# Minibinder mutations against a methyltransferase type 11 domain-containing protein

The target was a methyltransferase type 11 domain-containing protein from unclassified Candidatus Altiarchaeales.

Target sequence: MRLSEKDITDFLLKFIDEGDIVLDVGCGDCSRLKELRKLKNINAFGIDISISNKGDNNKIVCKEMKAEYIGKLPGRFNLIFTVYSFHHFTEPERFLRNAKNKLLRGGILIIIDWKYGAVTSVDEEYYRASGIEKFLTDAGFKLKNKIFQGDTRIFIGF

Starting binder sequence: QDDLLDLYYQLIFRFATEHGQPIDFEFMAAYEQFFEEYLKRYPITGDLREYFRRAFEEFLAEYRRRNQ

Predicted starting complex, target first:
Amino acid sequence: MRLSEKDITDFLLKFIDEGDIVLDVGCGDCSRLKELRKLKNINAFGIDISISNKGDNNKIVCKEMKAEYIGKLPGRFNLIFTVYSFHHFTEPERFLRNAKNKLLRGGILIIIDWKYGAVTSVDEEYYRASGIEKFLTDAGFKLKNKIFQGDTRIFIGF
Amino acid sequence: QDDLLDLYYQLIFRFATEHGQPIDFEFMAAYEQFFEEYLKRYPITGDLREYFRRAFEEFLAEYRRRNQ
């Protein structure tokens, strides 16, 4: 069972300060960023391979882009997060190296994704926790936290 | 250098807010390109906040002229 949107936003808010520059990788329609911005005044940016947000809200900036290419984005971020999307990234090592370089001093990366063997509405394979940890350390991250909650795993790197 | 980079980004968003200027990726990319040249012409001297303010205000005036 996945985490509720409320649980996800409540968790992310623990790592967000007013004025932070935040990037959601795999943002979908950017609804999660809209919710976060209601709760804290942040500078919110999102990327996804398929953007359905037409830019009706100029406070949330969303761009069509593969996760691996975040190194081409202008700017830098206090928080980069990805929710139930990391398992889809074609080049996870490239994404992580670029994410490391896009973080500001003291910034963190949060990966929220399915556990290995999780049964979801989509017939997909998911990484083992040890695999994600290896990806992170190979990219130069240190692990701050690992959280296992039901079918969800959360990794915090810096 | 990392402290300077943090201040650089913090001030871009603060000054944009003070001037009622939304920031998107195009604005940020244009500013980064402008600032790269600005730094070559004007070495950082004196108060950092005022240095960044002058750079931002020069950029914004040009940016708005081009996009009008």

All structures and binding effects here were model predictions, and experiments might show something different.

## Helix 2 and the start of helix 1

The first mutant carried F25->L in binder helix 2, where the phenylalanine lay against target F45, V61, K63, L73 and P74. Its predicted binding was a large regression from the parent sequence, at this point the starting binder. No reliable pose emerged. Leucine is smaller and lacks a flat ring, so it probably covered this largely nonpolar patch poorly.

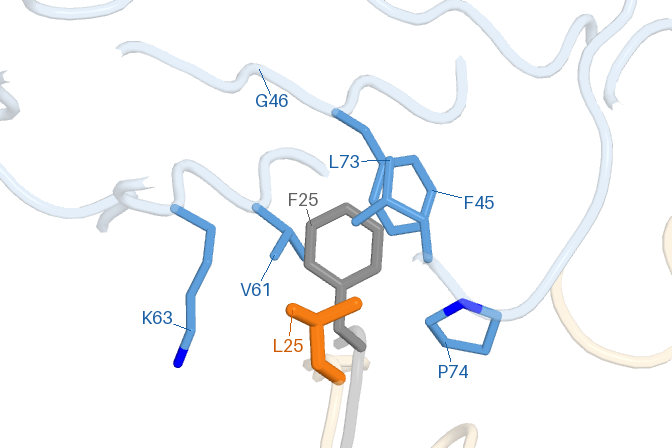
F25->L near target F45, V61, K63, L73 and P74, with the old side chain gray, the new one orange and target residues blue. In every panel, a dashed line is a polar contact in that particular model; the text counts only contacts that most of the models share.

L5->I, at a helix 1 position resting on target R76, was paired with F25->I on the same nonpolar patch. Predicted association was strongly disfavored relative to the parent sequence, and the binder could not be placed with confidence. Losing the ring again was a plausible cause, though the two mutations were not separated.

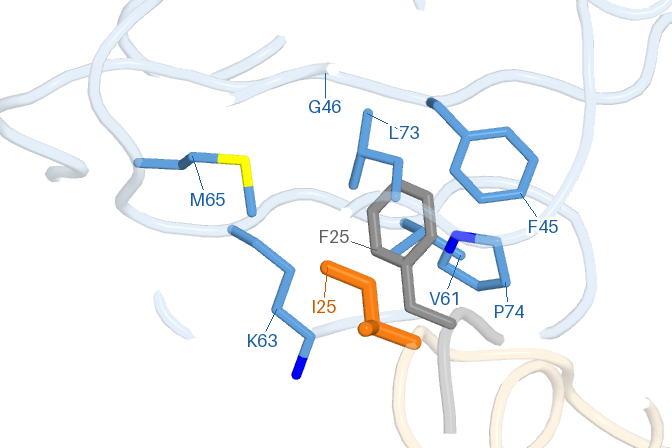
F25->I among target F45, V61, K63, L73 and P74.

D2->A and E32->Q each removed a negative charge. Binder D2 had leaned on target R105, while E32 touched target P74 and hydrogen-bonded to the G75 backbone. With both made, the binder was expected to bind far worse, and its position became uncertain. Either carboxylate may have mattered: one lay by an arginine, and the other was a stronger hydrogen-bond acceptor than its amide replacement.

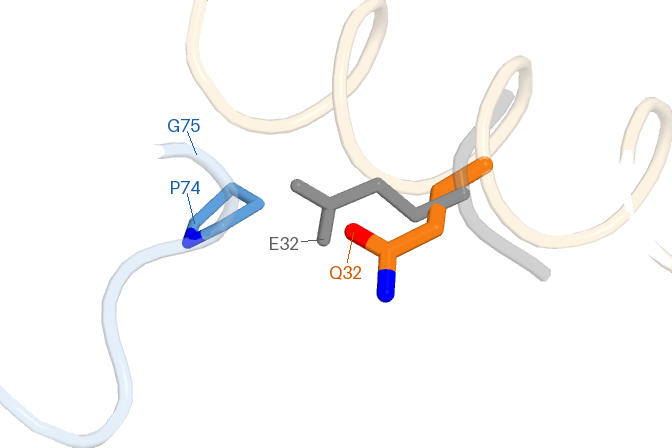
E32->Q beside target P74 and G75.

## Helix 1 and the neighbouring helix 2 contacts

L5->F put an aromatic ring where the binder's leucine had met target R76. Predicted binding was lower than for the parent sequence. Despite its size, the phenylalanine only grazed target R76 and L104, suggesting that a rigid ring fitted this spot poorly.

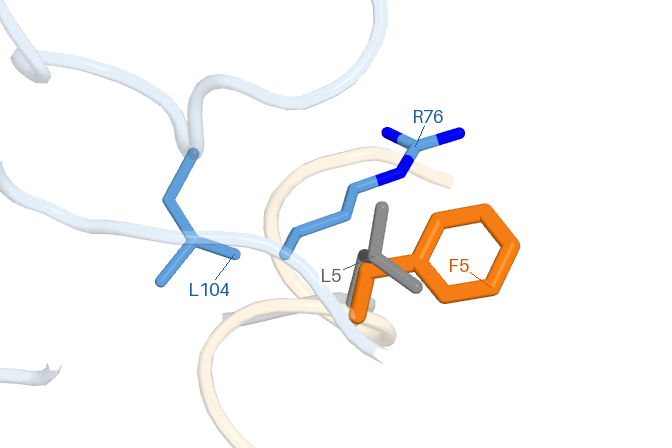
L5->F next to target R76 and L104.

The next mutant combined D6->Y and F13->L in helix 1. Binder D6 had only brushed target L104 and R105, whereas F13 sat against target I21, N43 and F45. Against the parent sequence, it lost heavily on predicted affinity and gave no dependable complex. Tyrosine may have been too bulky, or leucine the wrong shape for its site.

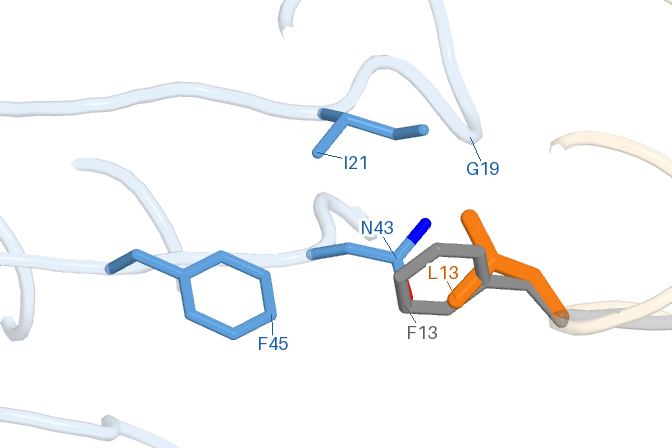
F13->L, overlaid on the earlier design's pose, near target I21, N43 and F45.

M28->R introduced a charge in helix 2, where methionine had rested on target P74. The prediction showed a steep regression from the parent sequence, with no settled binding mode. A guanidinium group is costly to strip of water, and the nonpolar surface around that proline probably offered little in return.

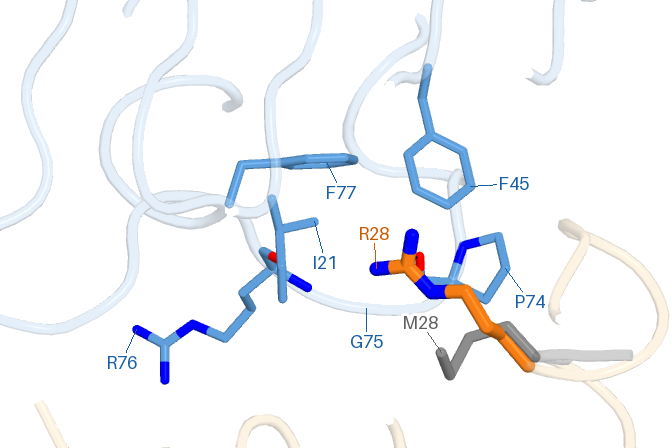
M28->R with target F45, P74, G75 and R76.

Q10->R and F13->M came together in helix 1. Binder Q10 had no lasting contact with the target, and F13 lay on target I21, N43 and F45. Predicted association was favored over the parent sequence, and this mutant became the new parent.

R10 formed a salt bridge with target D20 and a hydrogen bond to the G19 backbone, while M13 kept the phenylalanine's partners. Binder D6 also gained a hydrogen bond to target N78. A long cationic side chain plausibly suited the acidic loop, and flexible methionine could mould to the strands, but neither mutation was tested alone.

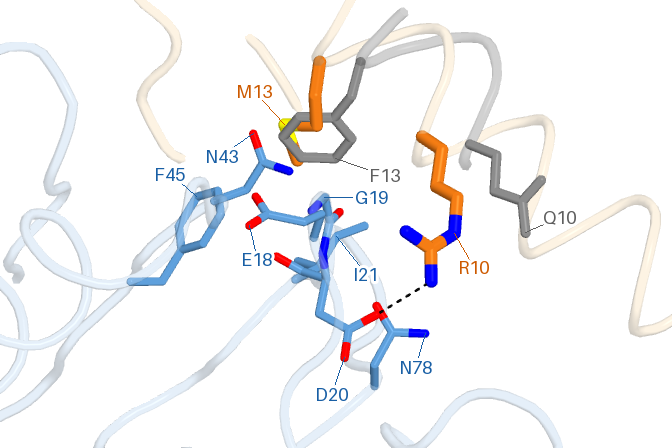
Q10->R and F13->M with target G19, D20, I21, N43 and F45.

E32->D shortened the binder side chain that touched target P74 and hydrogen-bonded to the G75 backbone. With this mutation, the binder was expected to bind worse than the parent sequence. Aspartate hardly reached either residue, and the hydrogen bond was gone. Since the charge was unchanged, the extra methylene of glutamate appeared to supply necessary reach.

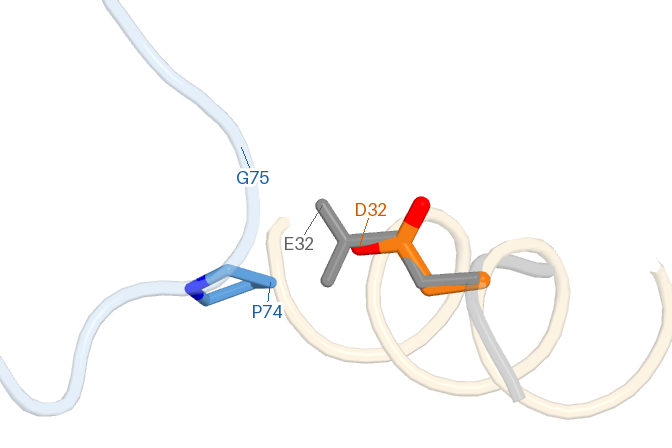
E32->D beside target P74 and G75.

Y9->M and R10->Y altered adjacent helix 1 positions. Binder Y9 had lain over target G75 and R76, and R10 had bonded to target G19 and D20. Computed binding was much lower, and no trustworthy pose was found. Tyrosine could not form the salt bridge and methionine lacked a broad ring, so either loss could have contributed.

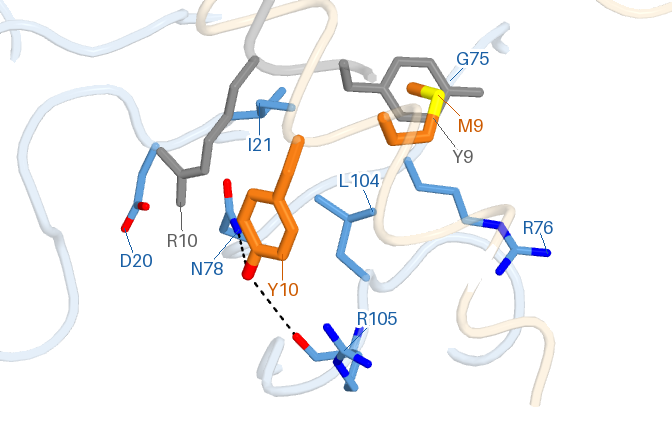
Y9->M and R10->Y near target D20, G75, R76 and L104.

T17->R replaced a short helix 1 side chain that hydrogen-bonded to target K59. Against the parent sequence, this mutant won on predicted affinity and was carried forward. The arginine hydrogen-bonded to target N43 instead. Its length and several donor groups may have made a better polar contact, although the exchange of partners did not by itself explain the gain.

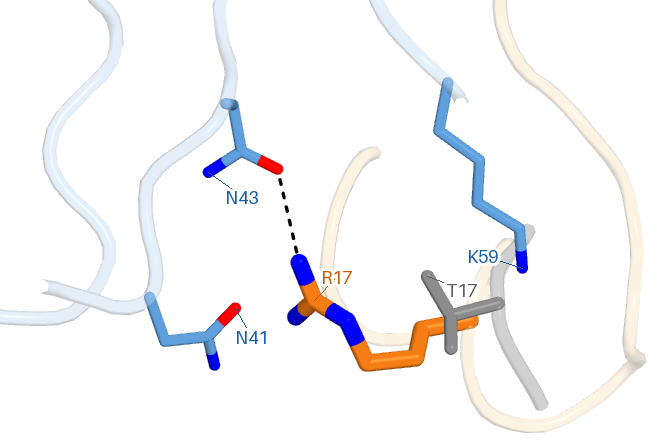
T17->R near target N41, N43 and K59.

## Binder residues around target F45 and P74

M13->P was combined with F25->W. Binder M13 had contacted target I21, N43 and F45, and F25 had covered the patch formed by target F45, V61, K63, L73 and P74. In the model, the pair was a major regression from the parent sequence.

Tryptophan kept those contacts and added target F77, but proline retained only I21. Binder Y9 gained contact with target L104 as L5 lost it, and the hydrogen bonds from binder D6 to target N78 and binder R10 to target G19 disappeared. Proline may have distorted helix 1, since it lacks a backbone NH, or the larger ring may have shifted the binder.

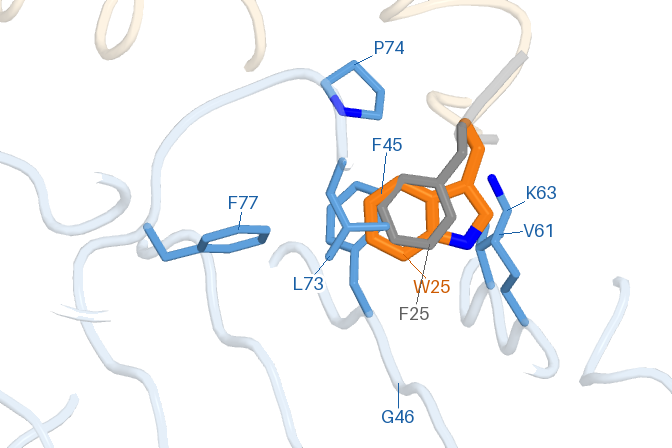
F25->W among target F45, V61, K63, L73, P74 and F77.

F25->W was next paired with E32->D, changing both the ring on the nonpolar patch and the glutamate bonded to target G75. Predicted association was heavily disfavored relative to the parent sequence, and the docking was unreliable. E32->D alone had done less damage on an earlier parent, which suggested that tryptophan added a cost of its own.

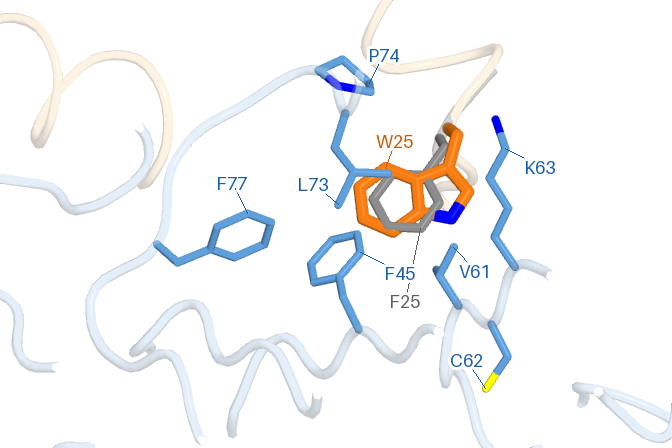
F25->W with target F45, V61, K63, P74 and F77.

I23->V trimmed a binder loop residue that rested on target F45, and M28->L changed the helix 2 residue on target P74. With both made, the binder was expected to bind better, and the mutant became the parent sequence.

V23 only skimmed target F45 and V61, while L28 touched both F45 and P74. Leucine may have filled the nonpolar space between them, where arginine had fared badly, and the smaller valine may have made room. Their separate contributions remained unknown.

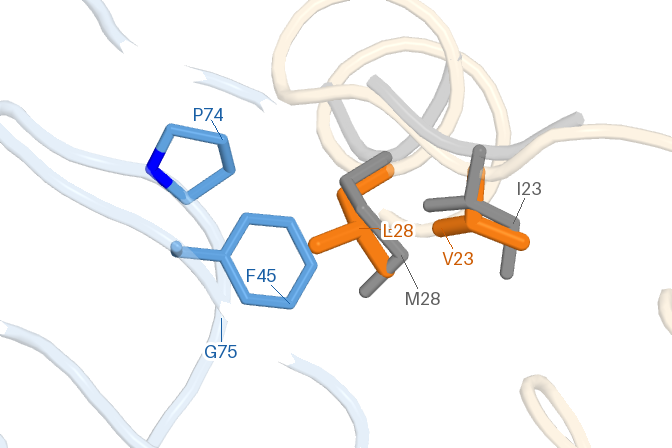
I23->V and M28->L near target F45, P74 and G75.

M13->E and F25->L changed the binder residues on target I21, N43 and F45 and on the adjoining nonpolar patch. Predicted binding was far lower than for the parent sequence, with no convincing placement. F25->L had already been damaging alone, and a carboxylate against target I21 and F45 was unlikely to help.

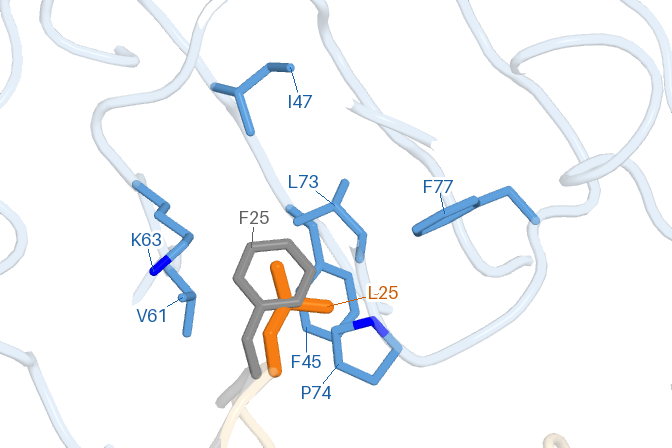
F25->L, laid onto the earlier design's pose, near target F45, V61, L73 and P74.

M13->L altered the contact with target I21, N43 and F45, and L28->P altered the one with target F45 and P74. This mutant lost by a wide margin on predicted affinity, and its orientation was unresolved. Proline probably disrupted helix 2. Leucine at position 13 had now appeared in two poor mutants, but never alone.

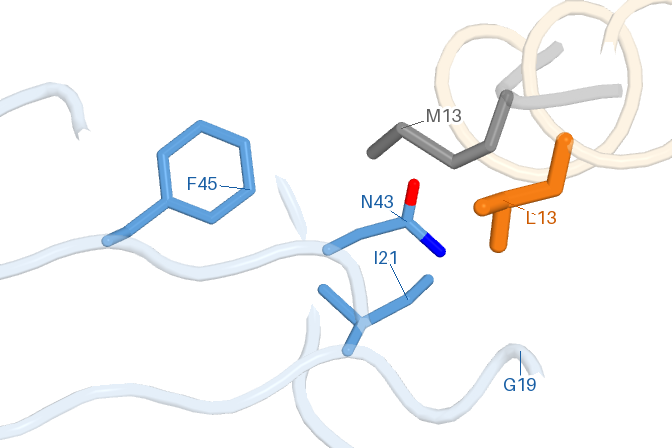
M13->L, superimposed on the earlier design's pose, beside target I21, N43 and F45.

## Position 5, the loop and helix 2

L5->A shrank the binder residue lying on target R76 and L104, while D24->E lengthened the loop residue on target V61. Predicted binding showed essentially no change from the parent sequence, which was retained.

Both new side chains made only faint contact with those partners. Binder D2 gained a salt bridge to target R76, and binder L28 traded contact with target F45 for G75. The salt bridge may have offset the lost packing, or that packing may have counted for little.

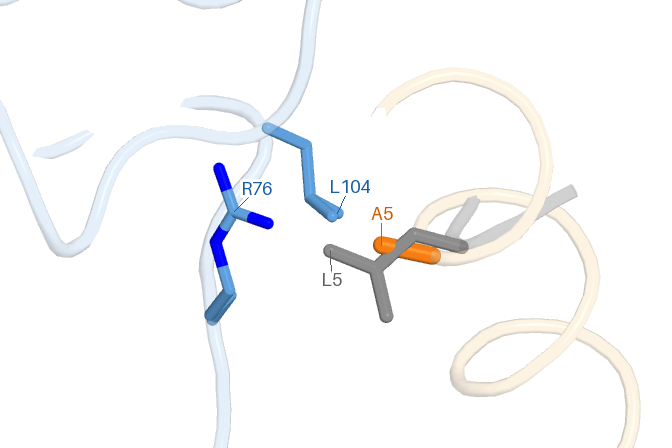
L5->A next to target R76 and L104.

F25->N placed a small amide where the binder's ring had met target F45, V61, K63, L73 and P74. Predicted association was sharply disfavored relative to the parent sequence, and no credible pose remained. Asparagine probably left the patch underfilled and offered polar atoms to a surface with few partners for them.

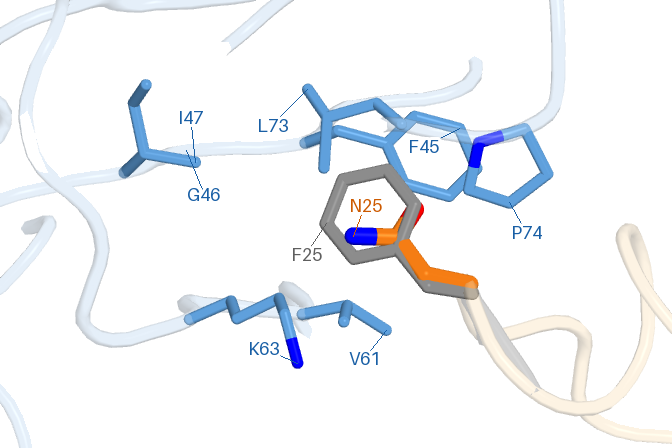
F25->N, overlaid on the earlier design's pose, among target F45, V61, K63, L73 and P74.

F25->D put a charge on that same patch, and A29->L enlarged a helix 2 residue sitting against target P74. With these mutations, the binder was expected to bind much worse, and the model could not place it reliably. Losing the ring was probably enough, even with target K63 nearby, so the effect of leucine could not be judged.

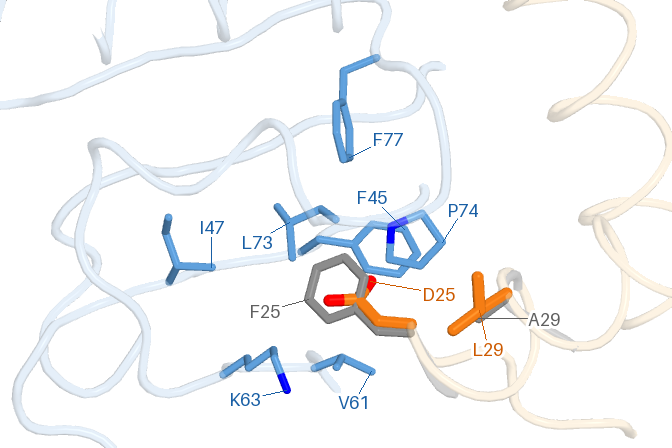
F25->D and A29->L, laid onto the earlier design's pose, near target F45, K63, L73 and P74.

L5->M substituted an unbranched chain for the binder leucine on target R76 and L104. Predicted binding held roughly steady, and the parent sequence was kept. Methionine touched the same residues. Together with the alanine and phenylalanine results, this suggested a tolerant site that gained nothing from added bulk.

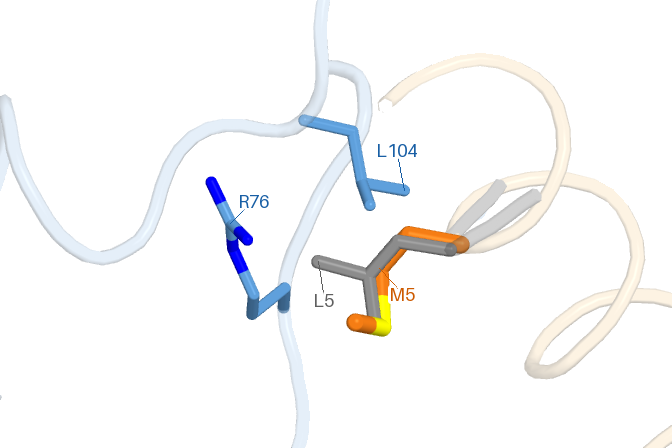
L5->M beside target R76 and L104.

## The overall interface

The best design carried Q10->R, F13->M, T17->R, I23->V and M28->L. It had a confidently modelled interface and was predicted to bind far better than the starting binder.

Final binder sequence: QDDLLDLYYRLIMRFAREHGQPVDFEFLAAYEQFFEEYLKRYPITGDLREYFRRAFEEFLAEYRRRNQ

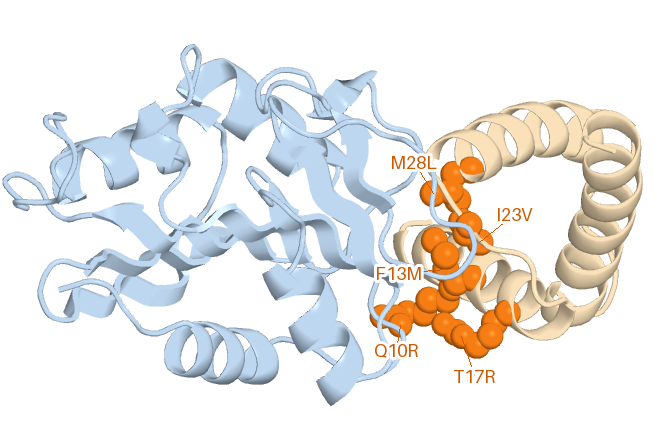
The final complex, with the target pale blue, the binder pale orange and side chains differing from the start as orange spheres.

The predictions favored a nonpolar centre built on binder F25, covering target F45, V61, K63, L73 and P74. Every mutant that replaced it fared far worse, including leucine and asparagine tested alone. Around it, the best design placed methionine at position 13 on target I21, N43 and F45, leucine at 28 on target F45 and P74, alanine at 29 on target P74, and tyrosine at 9 over target G75 and R76. Several of these were varied only in combination, so their individual requirements were less certain.

Around that centre, the predictions favored long polar side chains: binder R10 reaching target G19 and D20, R17 reaching target N43, and E32 reaching the target G75 backbone. Binder D6 added a hydrogen bond to target N78, and position 5 accepted leucine or methionine. The predictions argued against arginine at 28, the shorter aspartate at 32, phenylalanine at 5 and, on evidence from paired mutations, proline in either contact helix.